Interviewer: The target is a DUF4174 domain-containing protein from Tetrapoda: MSIIIFFAMSNTVMKINVVLRNAVEFLDQFYEKRRIVVLSTPTAADFYYRLQVGTLQQAQCGLDLRHVTVIELFGVYPTYIGRIGRMLLPPALGLQLRLLLRIPENRYQMVVLDKHGVDKERYIMPINNSDLFTLIDGFPLRKDEMKFQAEVGHTCN

The starting design is a 65-residue minibinder: MTKEEKVEEYVEYFENGDRDSIKEMMDLIELTIEEFENDPDEKEEFKEMYEILKALYEKLKEKLQ

The predicted pose of the binder on its target:
């Protein structure tokens, strides 16, 4: 299944082929293009998950400015589902991502990857957007992006 | 790959899930459908995924009967 994911910060568009089932090949599509926040939860009703996703939604502009893709992984063995926004990932990809990133099955966890797919930090509790953005602003490539964005006036409004 | 083939791929993947796990996935799918319905522009832009979600929900419902 091919899914087009649009990120509307200054009309920037990134296309992702989500039919790939190899988690490494899937993540390689983001190399030097997107940072990734993985939200993993046993159920969509999880309190930490709901608090974190609600917090991120309030700062969508800041996430777009930092080129962040949020991947949500739901479920427990053997029934997993993943999504980006409202687009379902291929059926087995959620399990493969959990295995590759060593994400526990039975609790909420957030994993933050830089544009090189490097696991930079993990959280077992929600964090506020200021702390998340401070972390990301120290990632490779971010200083040059911030300089360019300041030069051309790209802001959240 | 047709929408029906994509739906069947998901159904086959969940074949080994127990009833409670499948019901939780159906709840997530239903929530995702509601999110689409609350965003008509995105629903129209990604109409194929919206239709896949609706079909998948019904197929899983049939399997639980």
């Amino acid at each position: 299944m091919s899914i087009i994911i649009f990120f509307a910060m200054s009309n920037t568009v990134m296309k992702i082929n989500v039919v790939l089932r190899n988690a490494v090949e899937f993540l390689d599509q983001f190399y030097e293009k997107r940072r990734i926040v993985v939200l993993s939860t046993p159920t969509a009703a999880d309190f930490y998950y709901r608090l974190q996703v609600g917090t991120l939604q309030q700062a969508q502009c800041g996430l777009d400015l930092r080129h962040v893709t949020v991947i949500e992984l739901f479920g427990v063995y053997p029934t997993y589902i993943g999504r980006i926004g409202r687009m379902l990932l291929p059926p087995a990809l959620g399990l493969q991502l959990r295995l590759l990133l060593r994400i526990p099955e039975n609790r909420y966890q957030m994993v933050v990857l830089d544009k090189h797919g490097v696991d930079k930090e993990r959280y077992i509790m929600p964090i506020n957007n200021s702390d998340l953005f401070t972390l990301i602003d120290g990632f490779p490539l971010r200083k040059d992006e911030m300089k360019f964005q300041a030069e051309v006036g790209h802001t959240c409004n | 790959m047709t929408k029906e083939e994509k739906v069947e791929e998901y159904v086959e993947y969940f074949e080994n899930g127990d009833r409670d796990s499948i019901k939780e996935m159906m709840d997530l799918i239903e929530l995702t459908i509601e999110e689409f319905e609350n965003d008509p522009d995105e629903k129209e832009e990604f109409k194929e995924m919206y239709e896949i979600l609706k079909a998948l929900y019904e197929k899983l419902k049939e399997k639980l009967q």

How does it sit?

Designer: Its helices cover the target's stretch from Phe74 to Ala92. Binder Tyr10, Met25, Leu28, Met49 and Leu53 meet hydrophobic side chains, while Glu35, Asp39 and Glu42 pair with target arginines. All structures and binding effects here come from computation, not measurement.

Interviewer: What happens with aspartate in place of Glu35?

Designer: Glu35 forms salt bridges with target Arg83 and Arg86. The modelled interface deteriorates sharply, leaving no reliable placement. Aspartate keeps the charge but is one carbon shorter, so reach probably matters.

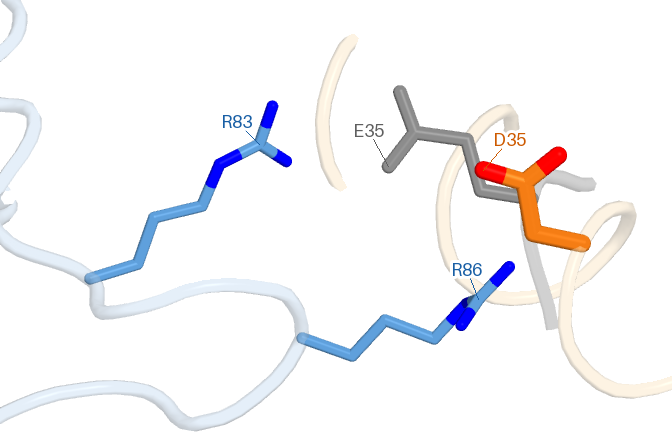
Aspartate in place of Glu35 near target Arg83 and Arg86, with the old side chain gray, the new orange and target residues blue. These views use one predicted model apiece and draw its polar contacts as dashes; only those that persist from model to model count as bonds in the text.

Interviewer: And methionine in place of Lys6?

Designer: Lys6 rests against the target's Met1. This mutation makes the modelled interface deteriorate. The binder's position becomes uncertain, so contacts offer no explanation.

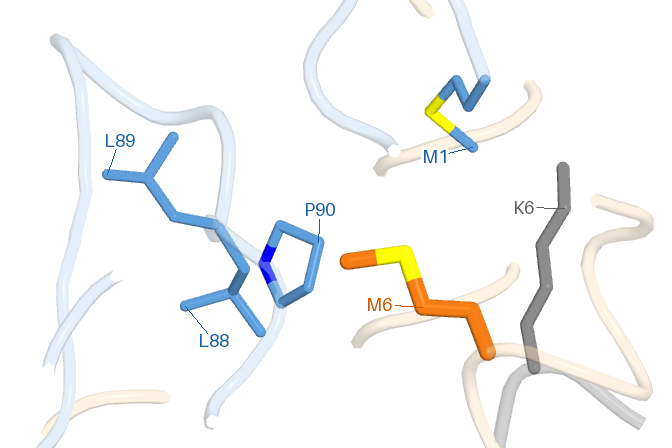
Methionine in place of Lys6, near target Met1, Leu88, Leu89 and Pro90.

Interviewer: How about alanine in place of Leu28, aspartate in place of Glu45 and isoleucine in place of Phe46?

Designer: Leu28 touches target Phe74 and Ile81, Phe46 touches Met87, and Glu45 has no lasting partner. The modelled interface deteriorates, with no dependable pose. Lost hydrophobic bulk could be responsible, but the mutations cannot be separated.

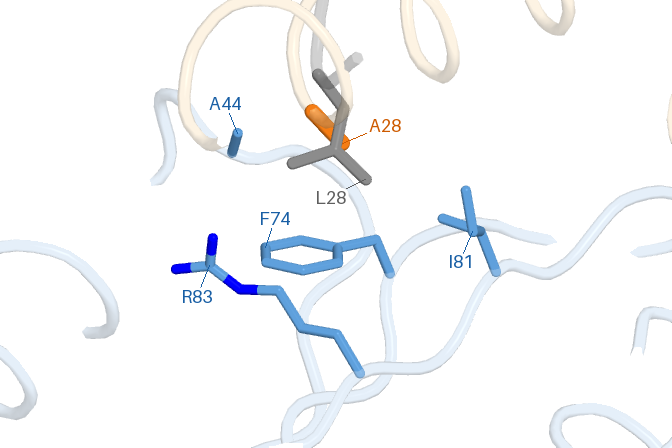
Alanine in place of Leu28, near target Phe74 and Ile81.

Interviewer: Suppose we put methionine in place of Tyr10, phenylalanine in place of Leu28 and leucine in place of Phe46?

Designer: Besides those contacts of Leu28 and Phe46, this involves Tyr10, which lies against target Leu88 and Pro91 and hydrogen-bonds to Leu89's backbone. The modelled interface deteriorates badly, and the placement is unclear. Methionine cannot replace tyrosine's hydroxyl, which may contribute.

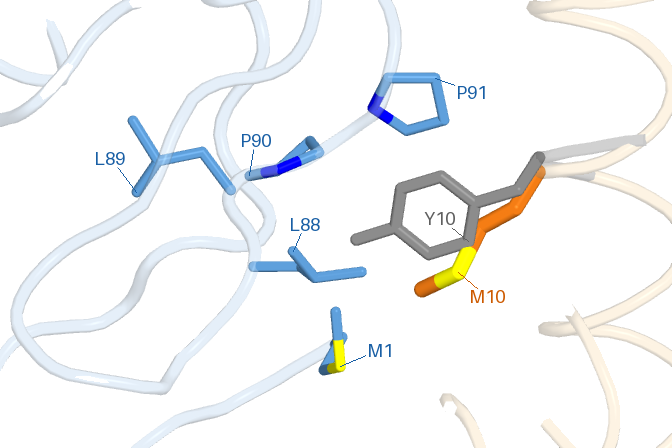
Methionine in place of Tyr10, overlaid on the earlier pose near target Leu88, Leu89 and Pro91.

Interviewer: What about arginine in place of Glu9 and alanine in place of Ser21?

Designer: Glu9 pairs with target Arg21 and touches Pro91; Ser21 meets Thr79. A large deterioration of the modelled interface follows, without a trustworthy pose. Facing arginines might repel, though the alanine could matter too.

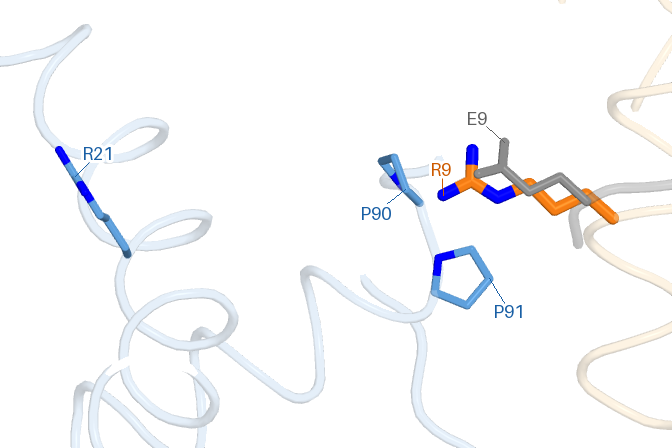
Arginine in place of Glu9, near target Arg21, Pro90 and Pro91.

Interviewer: And tyrosine in place of Glu24?

Designer: Glu24 only grazes target Pro42 and Thr43. The modelled interface is essentially unchanged, so the parent sequence stays. The ring reaches Thr43 and Val76, but binder Tyr13 loses target Ala92, perhaps offsetting that gain.

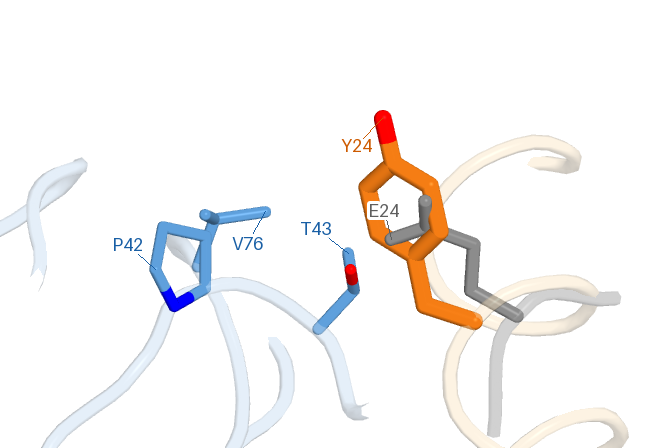
Tyrosine in place of Glu24, near target Pro42, Thr43 and Val76.

Interviewer: What does tryptophan in place of Leu28 do, alongside aspartate in place of Glu35?

Designer: Those residues contact the target's Phe74–Ile81 patch and arginine pair, respectively. The modelled interface deteriorates greatly, with no settled pose. The aspartate does that alone, so we learn little about tryptophan.

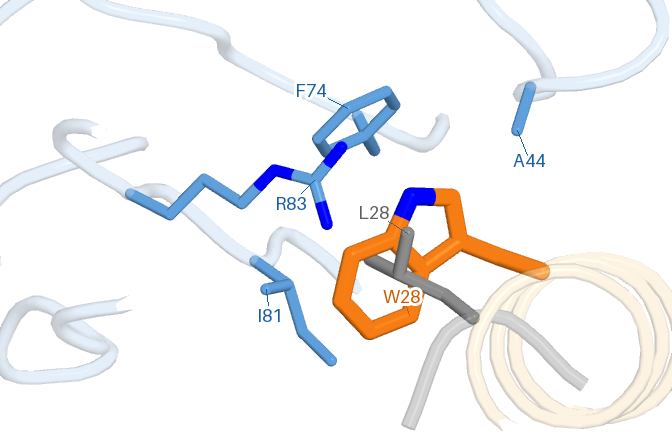
Tryptophan in place of Leu28, near target Phe74, Ile81 and Arg83.

Interviewer: How about isoleucine in place of Leu28 with tyrosine in place of Leu31?

Designer: Leu28 sits on that patch, while Leu31 has no consistent contact. The modelled interface improves, making this candidate the parent sequence. Ile28 keeps both partners and adds target Ala44. Tyr31 reaches Ala44, Tyr49 and Arg83, hydrogen-bonding to Tyr49. The wider coverage probably outweighs binder Ser21 losing Thr79.

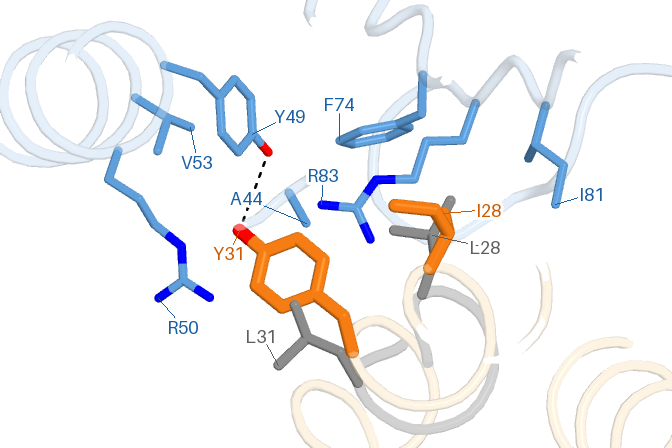
Isoleucine in place of Leu28 and tyrosine in place of Leu31, near target Ala44, Tyr49, Phe74 and Arg83.

Interviewer: And leucine in place of Phe46 with alanine in place of Leu53?

Designer: They touch target Met87 and Leu88, respectively. Here the modelled interface deteriorates steeply. Leu46 still meets Met87, but Ala53 falls short of Leu88, and binder Tyr13 and Ile28 also shed contacts. A gap beside Leu88 is a plausible cause, though neither mutation is isolated.

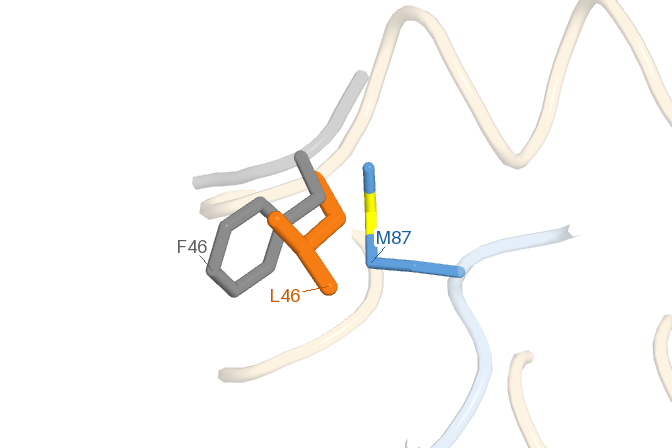
Leucine in place of Phe46, near target Met87.

Interviewer: What follows from valine in place of Tyr13 and valine in place of Tyr31?

Designer: Tyr13 hydrogen-bonds to the backbone of target Pro78 and Tyr80 and touches Pro91 and Ala92; Tyr31 meets Ala44, Tyr49 and Arg83. The modelled interface deteriorates. Val13 retains only Pro91, and Val31 nothing steady. Despite gains at binder Ser21 and Glu24, valine seems too short and lacks the hydroxyl.

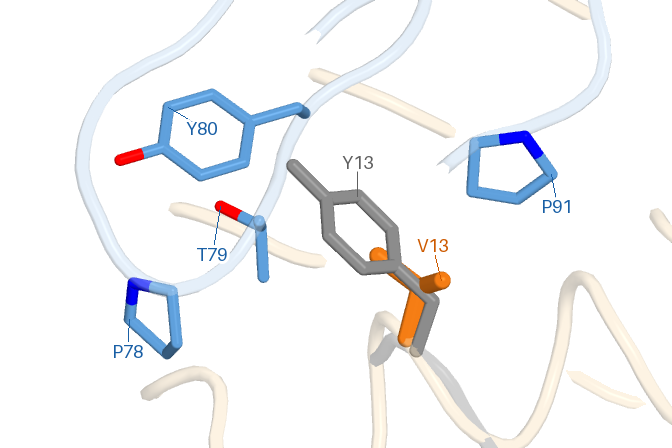
Valine in place of Tyr13, with the old binder overlaid on the new pose near target Pro78, Tyr80 and Pro91.

Interviewer: Consider alanine in place of Glu9, leucine in place of Tyr13 and aspartate in place of Glu37.

Designer: Glu9 now touches target Pro91, Tyr13 has the contacts just described, and Glu37 has no regular partner. The modelled interface deteriorates severely, and the pose becomes doubtful. Losing Tyr13's hydrogen bonds may again contribute.

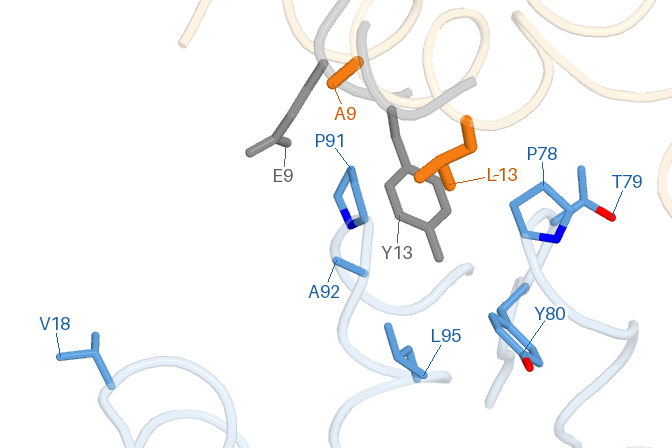
Leucine in place of Tyr13 and alanine in place of Glu9, near target Pro78, Tyr80 and Pro91.

Interviewer: What about methionine in place of Thr32?

Designer: Thr32 hydrogen-bonds to target Arg83 and touches Arg86. The modelled interface improves greatly, and this becomes the parent sequence. Met32 reaches Phe74, Arg83 and Leu88, suggesting that filling this largely hydrophobic space is worth more than the hydrogen bond. Nearby contacts shift both ways: binder Tyr31 gains target Arg50, for instance, while Ile28 loses Ala44.

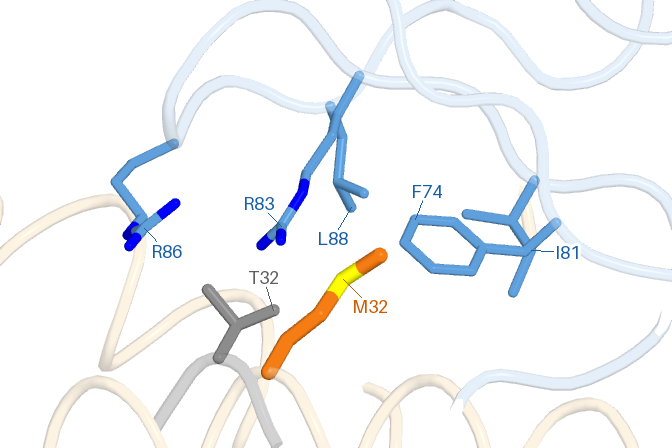
Methionine in place of Thr32, near target Phe74, Arg83 and Leu88.

Interviewer: And methionine in place of Lys6, glutamine in place of Glu24 and glutamine in place of Met49?

Designer: Lys6 currently has no stable partner, Glu24 touches target Thr79, and Met49 touches Met87 and Leu88. With these the modelled interface improves, and all three enter the parent sequence. Met6 covers Leu88, Leu89 and Pro90, Gln24 keeps Thr79, and Gln49 keeps Met87 while hydrogen-bonding to Leu88's backbone. Since Met6 alone hurts the starting design, its value apparently depends on its surroundings.

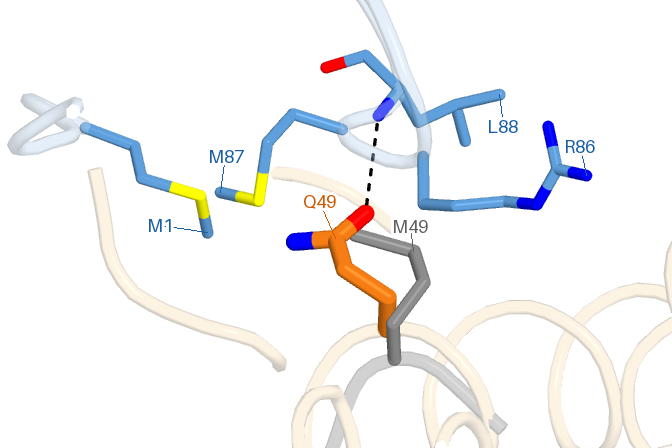
Glutamine in place of Met49, near target Met87 and Leu88.

Interviewer: How about tyrosine in place of Glu9, alanine in place of Glu35 and methionine in place of Gln49?

Designer: Glu9 pairs with target Arg21, Glu35 with Arg83 and Arg86, and Gln49 bonds to Leu88's backbone. The modelled interface deteriorates heavily. Tyr9 touches Pro90 and Pro91, and Met49 touches Met87 and Leu88, but those polar links vanish and binder Met6 loses Leu89 and Pro90. Given the aspartate result, removing Glu35 is a likely contributor.

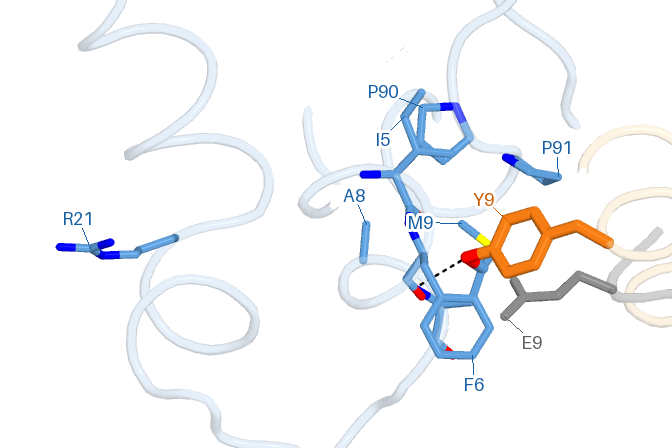
Tyrosine in place of Glu9, near target Arg21, Pro90 and Pro91.

Interviewer: And aspartate in place of Met6?

Designer: Met6 lies across target Leu88, Leu89 and Pro90. The modelled interface deteriorates. Asp6 holds none of them, and binder Glu9 loses its salt bridge. A short, charged side chain seems ill suited to this nonpolar surface.

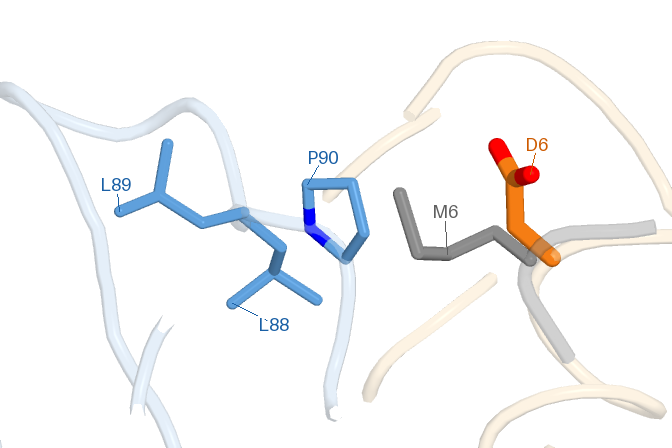
Aspartate in place of Met6, near target Leu88, Leu89 and Pro90.

Interviewer: What about glutamine in place of Glu9?

Designer: Glu9 pairs with target Arg21 and touches Pro91. The modelled interface holds about level, and the parent sequence stays. Gln9 keeps Pro91 without the salt bridge, so that pairing appears dispensable.

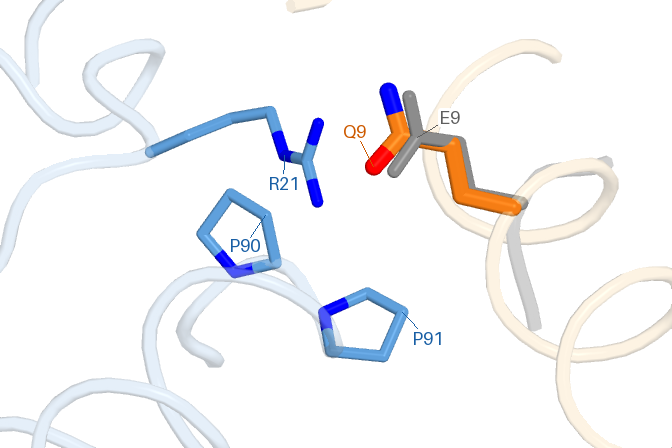
Glutamine in place of Glu9, near target Arg21, Pro90 and Pro91.

Interviewer: Which design is best overall?

Designer: The one carrying Met6, Gln24, Ile28, Tyr31, Met32 and Gln49, whose modelled interface is confidently placed and greatly improved over the start: MTKEEMVEEYVEYFENGDRDSIKQMMDIIEYMIEEFENDPDEKEEFKEQYEILKALYEKLKEKLQ

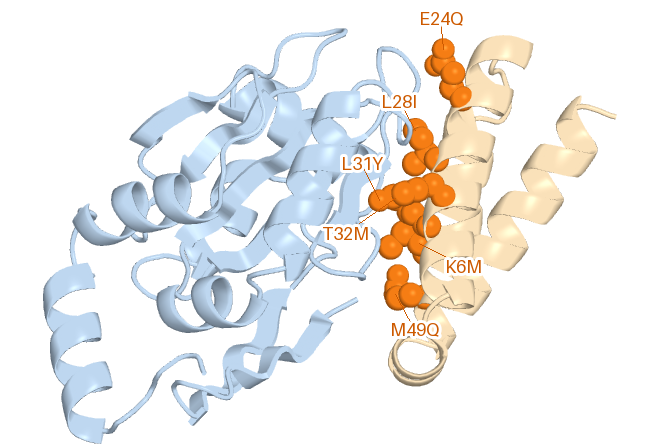
The final complex, with the target pale blue, the binder pale orange and changed side chains as orange spheres.

Interviewer: So what does this target want from a binder?

Designer: The predictions favor hydrophobic side chains around target Phe74 and Ile81, especially methionine at binder position 32, accompanied by Ile28 and by Tyr31 reaching target Tyr49. They also favor a full-length glutamate at 35 for target Arg83 and Arg86. Along the target's Met87–Pro91 stretch, they favor binder Met6 together with Gln49, and keeping Tyr10, Tyr13, Phe46 and Leu53, though evidence for most of these comes from combined mutations. Positions 9 and 24 tolerate some change. The predictions argue against aspartate at 6 or 35 and, less certainly, against arginine at 9 or shrinking the contacting tyrosines and hydrophobic residues.